A binder for this site on a carbohydrate binding module family 25 domain-containing protein from Halobacteroidaceae has to compete with water. The surface is largely polar, with acidic side chains, amides and exposed backbone beside a small hydrophobic patch, and any polar group that is buried gives up its solvent partners.

The target sequence is: MDDAKIEVKPTPITAGEKVTISYNGILAESGAEKVYLHAGIGFNDEWRDVTSIQMKKEDAEKWQAQLKVNTTDRFNFCFKDSAENWDNNQGSNWSFEVHDGQQYN

The starting design, a helical minibinder of 72 residues, is: NAEAQRRNDERFGRNIFERGAKHVRRARAGIEPERNRRKVRKYLRLLARLARESENGEIYEKQHRRLLAAAA

Predicted structure:
Amino acid sequence: MDDAKIEVKPTPITAGEKVTISYNGILAESGAEKVYLHAGIGFNDEWRDVTSIQMKKEDAEKWQAQLKVNTTDRFNFCFKDSAENWDNNQGSNWSFEVHDGQQYN
Amino acid sequence: NAEAQRRNDERFGRNIFERGAKHVRRARAGIEPERNRRKVRKYLRLLARLARESENGEIYEKQHRRLLAAAA
Repeated sequence: MDDAKIEVKPTPITAGEKVTISYNGILAESGAEKVYLHAGIGFNDEWRDVTSIQMKKEDAEKWQAQLKVNTTDRFNFCFKDSAENWDNNQGSNWSFEVHDGQQYN
Repeated sequence: NAEAQRRNDERFGRNIFERGAKHVRRARAGIEPERNRRKVRKYLRLLARLARESENGEIYEKQHRRLLAAAA
């Protein structure tokens, strides 16, 4: 049910580099007028620096946001619409590792 | 938590019903009637799917029955 609902590119997410998140889940299917990416960093059950980013509608049921994650803490997110409905992946949200971009000789 | 999830399901179910009912009214008014009837069927399928898959599926089943009645 939920495995084609989002797309995160590129993966792995690299700190300080742009990542694109695409969404076509139940809020999009319901005809939401606006969809927001609701995101935070840290443990998936204890988010810090929570923010919401209005997503851009790419077609009838696809939404996208681009952003940079500037920490190597985990990046966590879910979605909301303008009517305060949430798609939180049945309570699990989405959680990704964020890698540093450094290489050591 | 379970309480917050239930409140979200109640709001979301009502929101889907309201959008479906708007399409019913538009179809009855002769505004793009086939397109609006297709939208009603889409929302009915969505509500039925949510009723099957959600932990609080009874919430979505209630709204599914309401939209069926409105579309009758």

All structures and binding effects described here come from computation, and none has been measured.

The binder's first helix runs along target residues Glu84 to Asn88 and reaches the helical stretch from Ile26 to Ser30, which its second helix also meets. Each variant is built from the best design so far, called the working design, and compared with it. Substitutions always refer to the binder.

The first variant is I16M/K42Y. Binder Ile16, in the first helix, only grazes target Ser30, while Lys42, in the second, forms a salt bridge with target Glu61 and a hydrogen bond to the backbone of Glu29. The pair ranks far lower, and no reliable bound arrangement emerges. Losing the charge pair is a plausible cause, but this variant cannot separate the two substitutions.

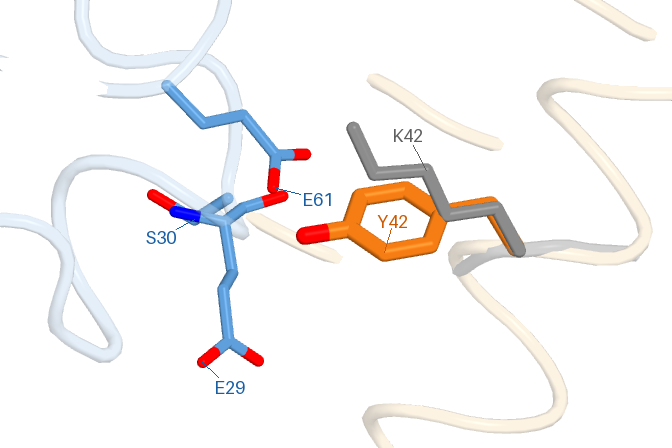
K42Y near target Glu29, Ser30 and Glu61, with the variant laid onto the earlier pose (old side chain gray, new one orange, target residues blue). In every panel, a dashed line is a polar contact in that particular model; the text counts only contacts that most of the models share.

F12L/E53R changes binder Phe12, which rests against target Ile26, Leu27, Ser30 and Asn85, and binder Glu53, which has no lasting target partner. Predicted affinity is essentially unchanged, and neither substitution is kept. Leu12 retains contact with Ile26 and Asn85, including a backbone hydrogen bond to the latter, while Arg53 pairs with target Asp3. The new salt bridge may offset lost packing, or both changes may matter little.

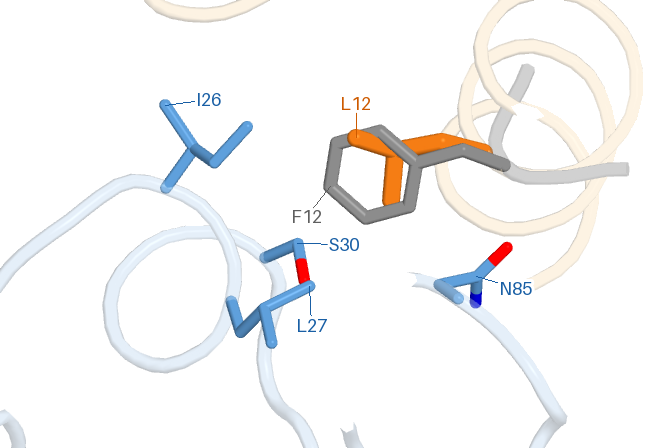
F12L among target Ile26, Leu27, Ser30 and Asn85.

L50F puts an aromatic ring on the second helix, where leucine lies against target Ile26. The variant is a poorer predicted binder. Phe50 still meets Ile26 and also reaches target Met1, so added contact need not mean a better fit. The rigid ring may suit this space less well.

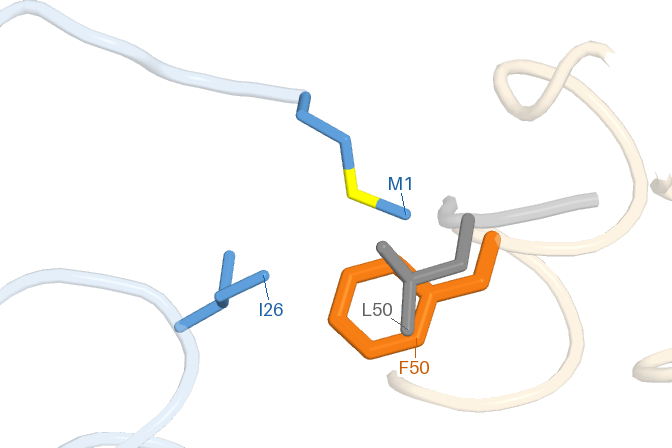
L50F beside target Met1 and Ile26.

L50W replaces the same leucine, next to target Ile26, with tryptophan. Predicted affinity decreases sharply. The binder can no longer be placed with confidence, which suggests that the larger ring is harder still to accommodate.

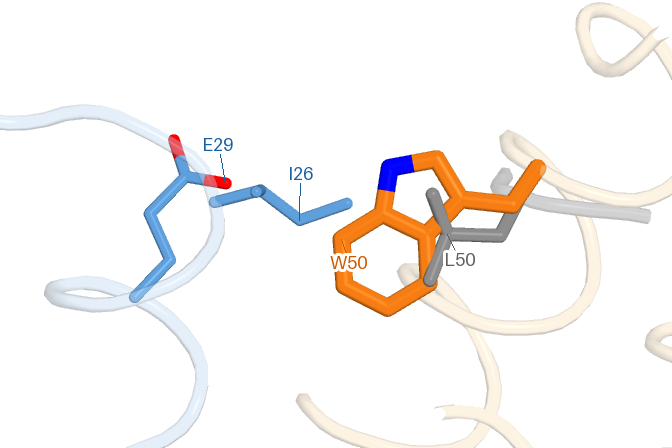
L50W with target Ile26 and Glu29.

R49K alters the neighboring binder arginine, which forms a salt bridge with target Glu29. It ranks about level with the working design and is not adopted. Lysine makes the same bridge, so either positive group seems adequate.

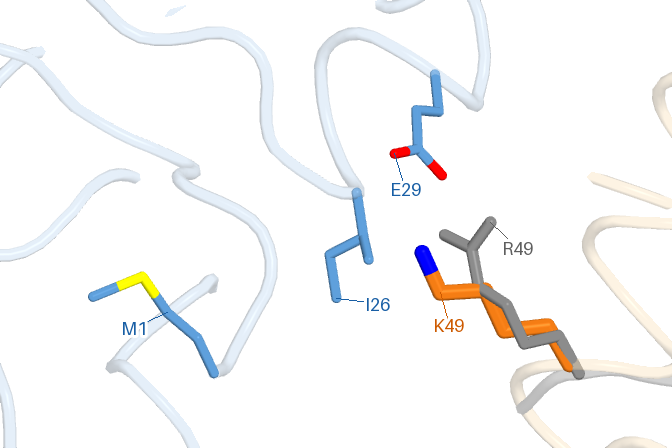
R49K near target Met1, Ile26 and Glu29.

R49I exchanges that partner of target Glu29 for a branched hydrocarbon. This is computed to be strongly unfavorable. Ile49 makes no persistent contact with the target, and the comparison with lysine points to a long, positively charged side chain as the useful feature.

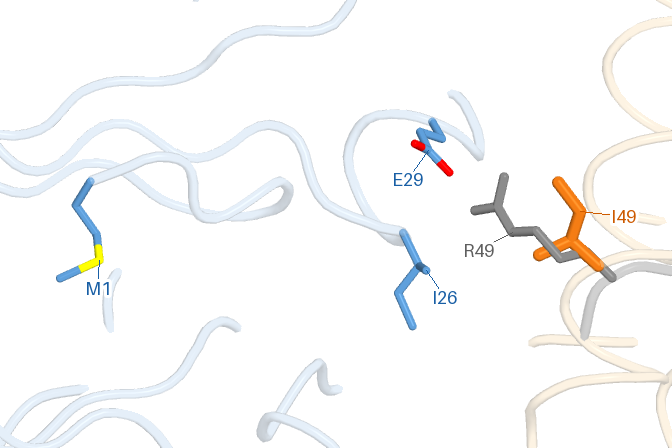
R49I near target Met1, Ile26 and Glu29.

N15Q/L50V lengthens binder Asn15, a first-helix residue that brushes target Ala83 and Asn85, and shortens the leucine against target Ile26. The variant ranks far lower. Gln15 gains a hydrogen bond to Asn85, while Val50 scarcely reaches Ile26. Weaker hydrophobic packing could outweigh the new bond, although glutamine may carry a cost of its own.

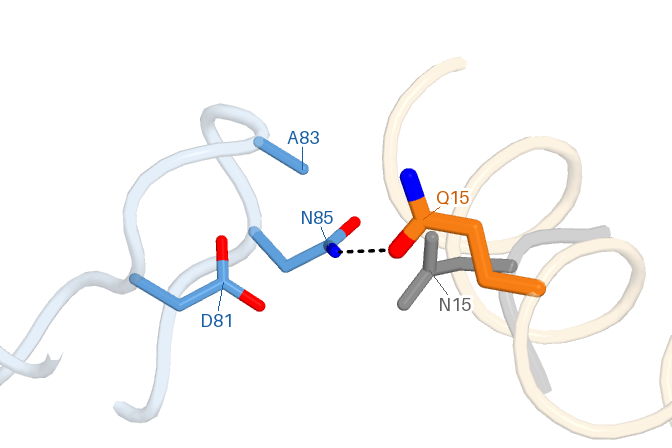
N15Q with target Asp81, Ala83 and Asn85.

R19Y changes a first-helix arginine that lies against target Ser30 and hydrogen bonds to both its side chain and its backbone. The substitution is expected to hurt greatly. No dependable pose is found, perhaps because a stiff phenol cannot reproduce the bonding of arginine's flexible, donor-rich side chain.

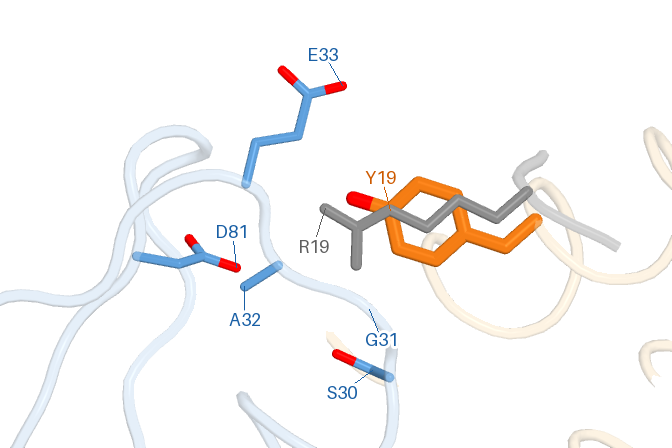
R19Y beside target Ser30, Gly31, Ala32, Glu33 and Asp81.

R19S offers target Ser30 a small hydroxyl in place of the same arginine. This is a much poorer predicted binder, again with an uncertain placement. Serine is probably too short to span the gap, so ring bulk alone is unlikely to explain the sensitivity here.

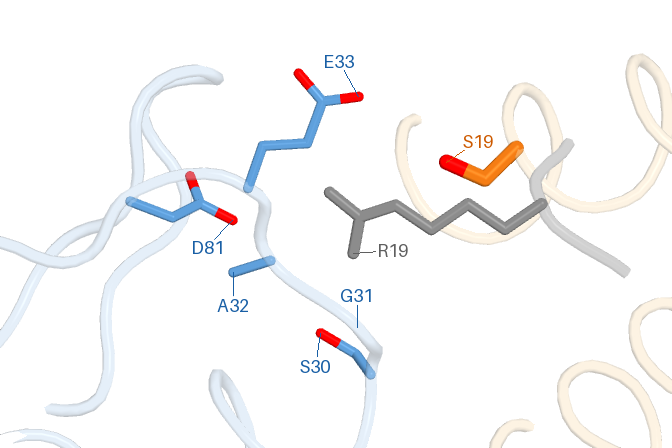
R19S beside target Ser30, Gly31, Ala32, Glu33 and Asp81.

F12Y adds a hydroxyl to the binder ring nestled among target Ile26, Leu27, Ser30 and Asn85. Predicted affinity decreases steeply, and the modelled complex becomes unreliable. The hydroxyl may crowd its neighbors or be buried without a partner, problems that the smaller, nonpolar leucine would have avoided.

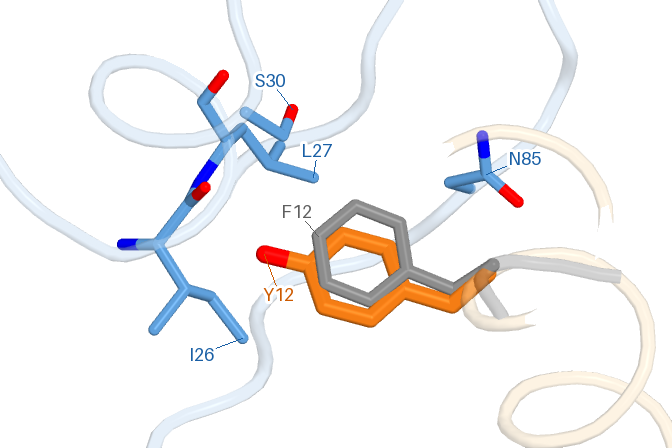
F12Y laid onto the earlier pose, with target Ile26, Leu27, Ser30 and Asn85.

Q5N/E55P shortens binder Gln5, which hydrogen bonds to target Asn88, and puts proline at binder Glu55, a loop position with no stable target contact. The pair ranks higher and becomes the working design. Asn5 now only skims Asn88, and Pro55 gains no target partner, so the contacts do not explain the gain. Proline might stiffen the loop, but neither substitution can be credited alone.

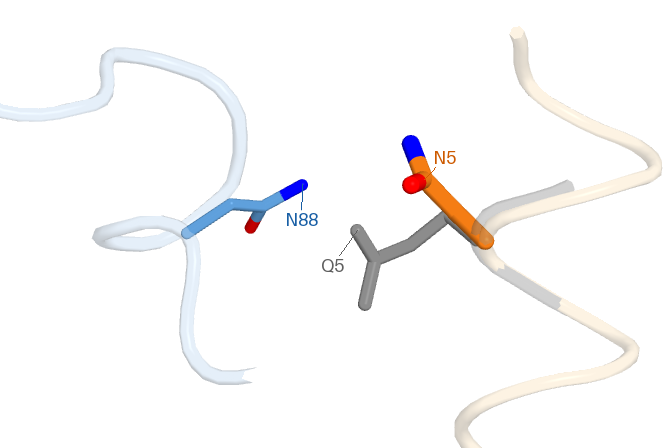
Q5N next to target Asn88.

R11K/R19E changes both interface arginines of the first helix. Binder Arg11 lies along target Glu84 and Asn85, bonding to the Glu84 backbone, and binder Arg19 bonds to target Ser30. The combination is computed to be highly unfavorable and gives no trustworthy pose. A negative charge at position 19 may be repelled by this acidic surface, though a contribution from Lys11 cannot be excluded.

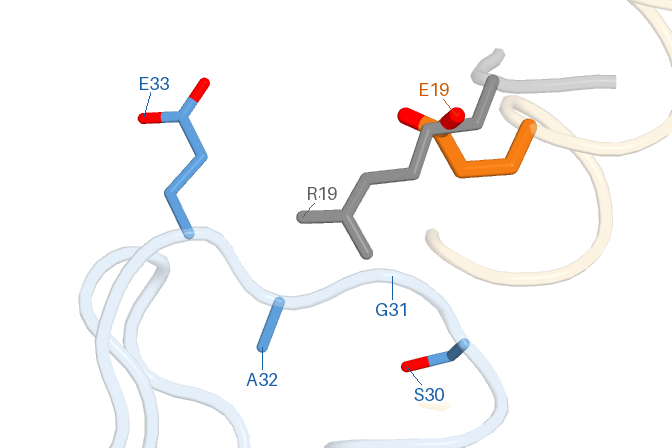
R19E with target Ser30, Gly31, Ala32 and Glu33.

K42Y, now on its own, replaces the lysine paired with target Glu61. It ranks far below the working design. The binder adopts a different pose, in which Tyr42 contacts target Ser30, Gly31, Ala32 and Asp81 and hydrogen bonds to Asp81. These contacts apparently cannot make up for a salt bridge that may help to orient the second helix.

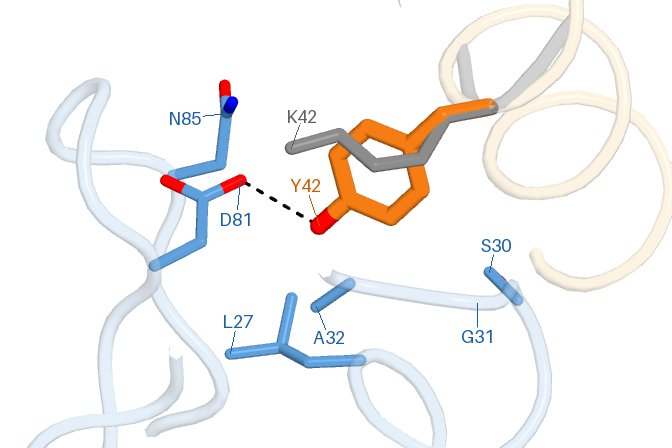
K42Y with the earlier binder laid onto the variant's pose, showing target Leu27, Ser30, Gly31, Ala32, Asp81 and Asn85.

N15T places threonine where binder Asn15 lightly touches target Ala83 and Asn85. Predicted affinity increases, and the substitution is carried forward. Thr15 hydrogen bonds to Asn85, probably because its compact side chain holds a hydroxyl at a suitable distance. Meanwhile, binder Leu50 loosens its contact with target Ile26.

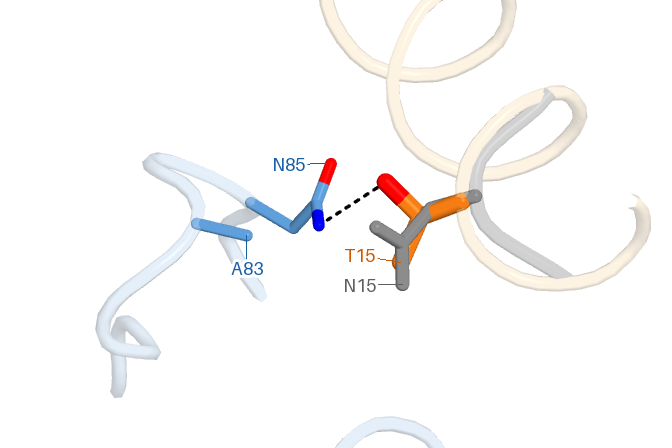
N15T beside target Ala83 and Asn85.

R19F sets a nonpolar ring in place of the arginine that hydrogen bonds to target Ser30. The result is a far poorer predicted binder with no well-defined pose. Phenylalanine has no side-chain donor, so it presumably leaves the serine's oxygens unsatisfied.

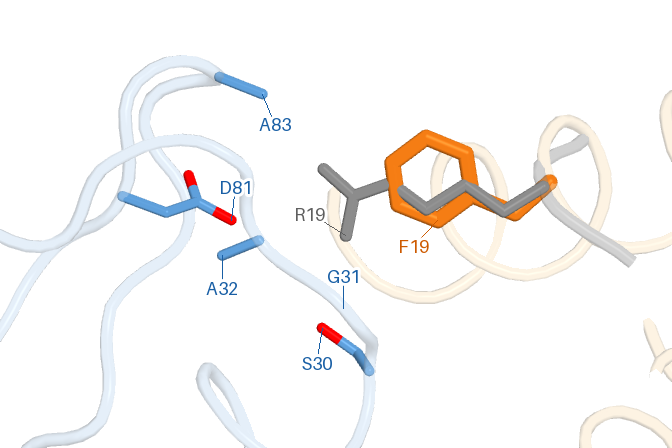
R19F near target Ser30, Gly31, Ala32, Asp81 and Ala83.

R19T instead presents a short, branched alcohol to target Ser30. It ranks lower, and Thr19 holds no steady contact with the target, consistent with insufficient reach. The penalty is milder than that of serine, but the two were made in different working designs.

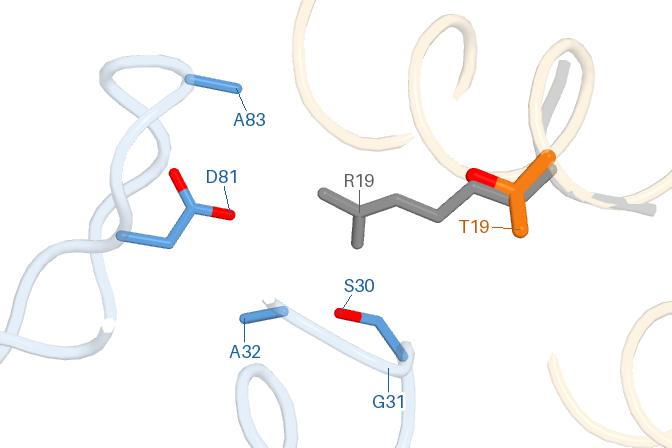
R19T near target Ser30, Gly31, Ala32, Asp81 and Ala83.

R19Y returns, replacing the partner of target Ser30 in a binder that now carries Q5N/N15T/E55P. It is computed to be strongly unfavorable. Tyr19 only grazes target Ser30, Gly31 and Ala32, without arginine's hydrogen bonds. Binder Leu50 regains its packing with target Ile26 while binder Leu46 loses target Glu29, suggesting that the disturbance spreads to the second helix.

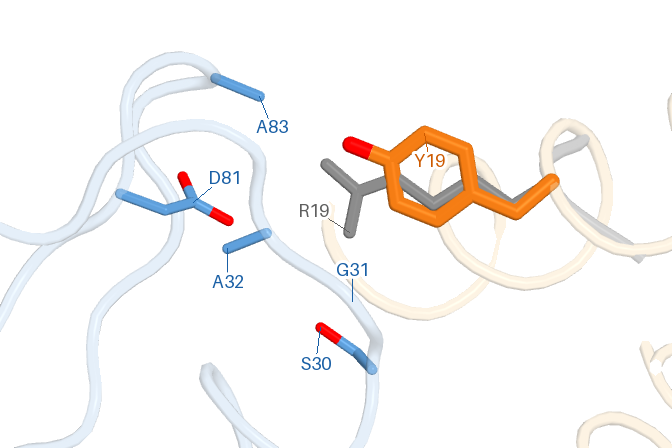
R19Y with target Ser30, Gly31, Ala32, Asp81 and Ala83.

L50G removes the side chain of a leucine that by now hardly meets target Ile26. Predicted affinity decreases greatly. Gly50 has no lasting target contact, but so small a loss does not readily explain the result. Glycine may destabilize the helix or leave a gap in the binder's own packing.

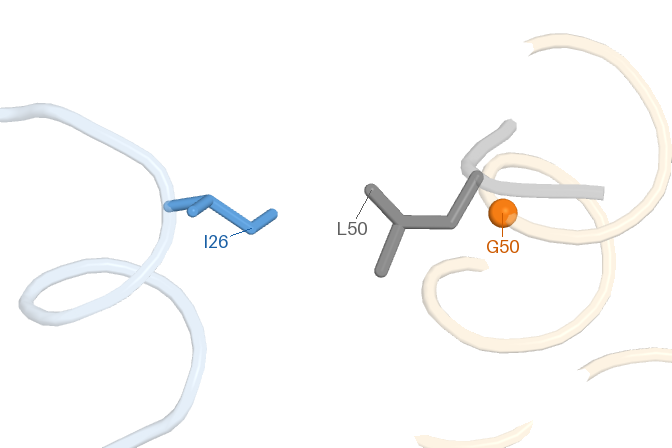
L50G opposite target Ile26.

Y43L changes a second-helix tyrosine that leans on target Ser30 and hydrogen bonds to its backbone. The substitution is expected to help, and it is kept. Leu43 preserves the packing without the hydrogen bond, and binder Arg19 gains a salt bridge to target Asp81. The smaller side chain may give that arginine room to settle into a better position.

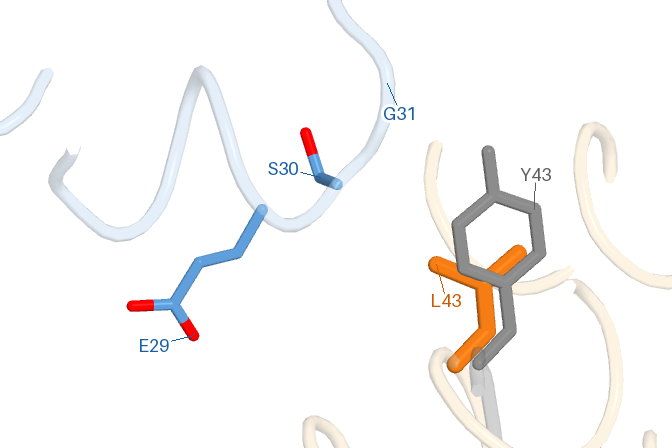
Y43L beside target Glu29, Ser30 and Gly31.

The best design overall therefore carries Q5N/N15T/Y43L/E55P. It ranks far higher than the start, and its interface is predicted with confidence. Its sequence is: NAEANRRNDERFGRTIFERGAKHVRRARAGIEPERNRRKVRKLLRLLARLARESPNGEIYEKQHRRLLAAAA

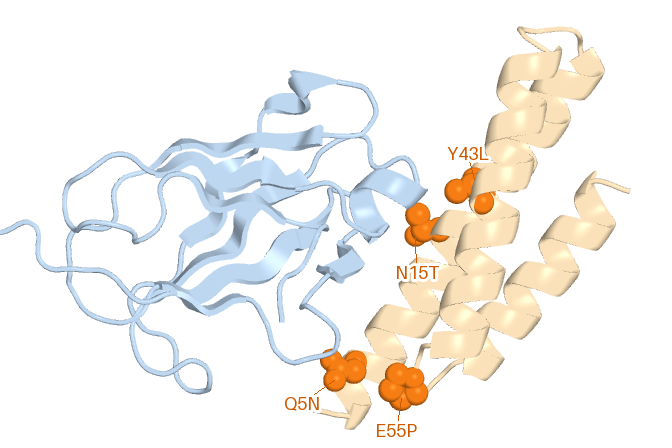
The whole final complex, with the target pale blue, the binder pale orange and the side chains that differ from the start as orange spheres.

The predictions favor a binder that covers the target's helical stretch with moderately sized nonpolar side chains. Binder Phe12 spans target Ile26, Leu27, Ser30 and Asn85, and binder Leu43 and Leu46 close around Ser30. Leucine is also the preferred residue among those tried at binder position 50, despite its slight final contact. Along the first helix, polar groups match the target's side chains and backbone: binder Asn5 bonds to target Asn88 in the final model, binder Thr15 to target Asn85, and binder Asn8 and Arg11 to the backbones of target Trp86 and Glu84. Binder Asn8 and Leu46 were never varied, so their roles rest on modelled contacts alone.

The predictions also favor long, positive side chains facing the target's acids: binder Lys42 for target Glu61, arginine or lysine at position 49 for target Glu29, and binder Arg19, which bonds to target Ser30, reaches Asp81 and outranks every replacement tried. They argue against removing these charges, adding a hydroxyl to binder Phe12, or putting an aromatic ring or glycine at position 50.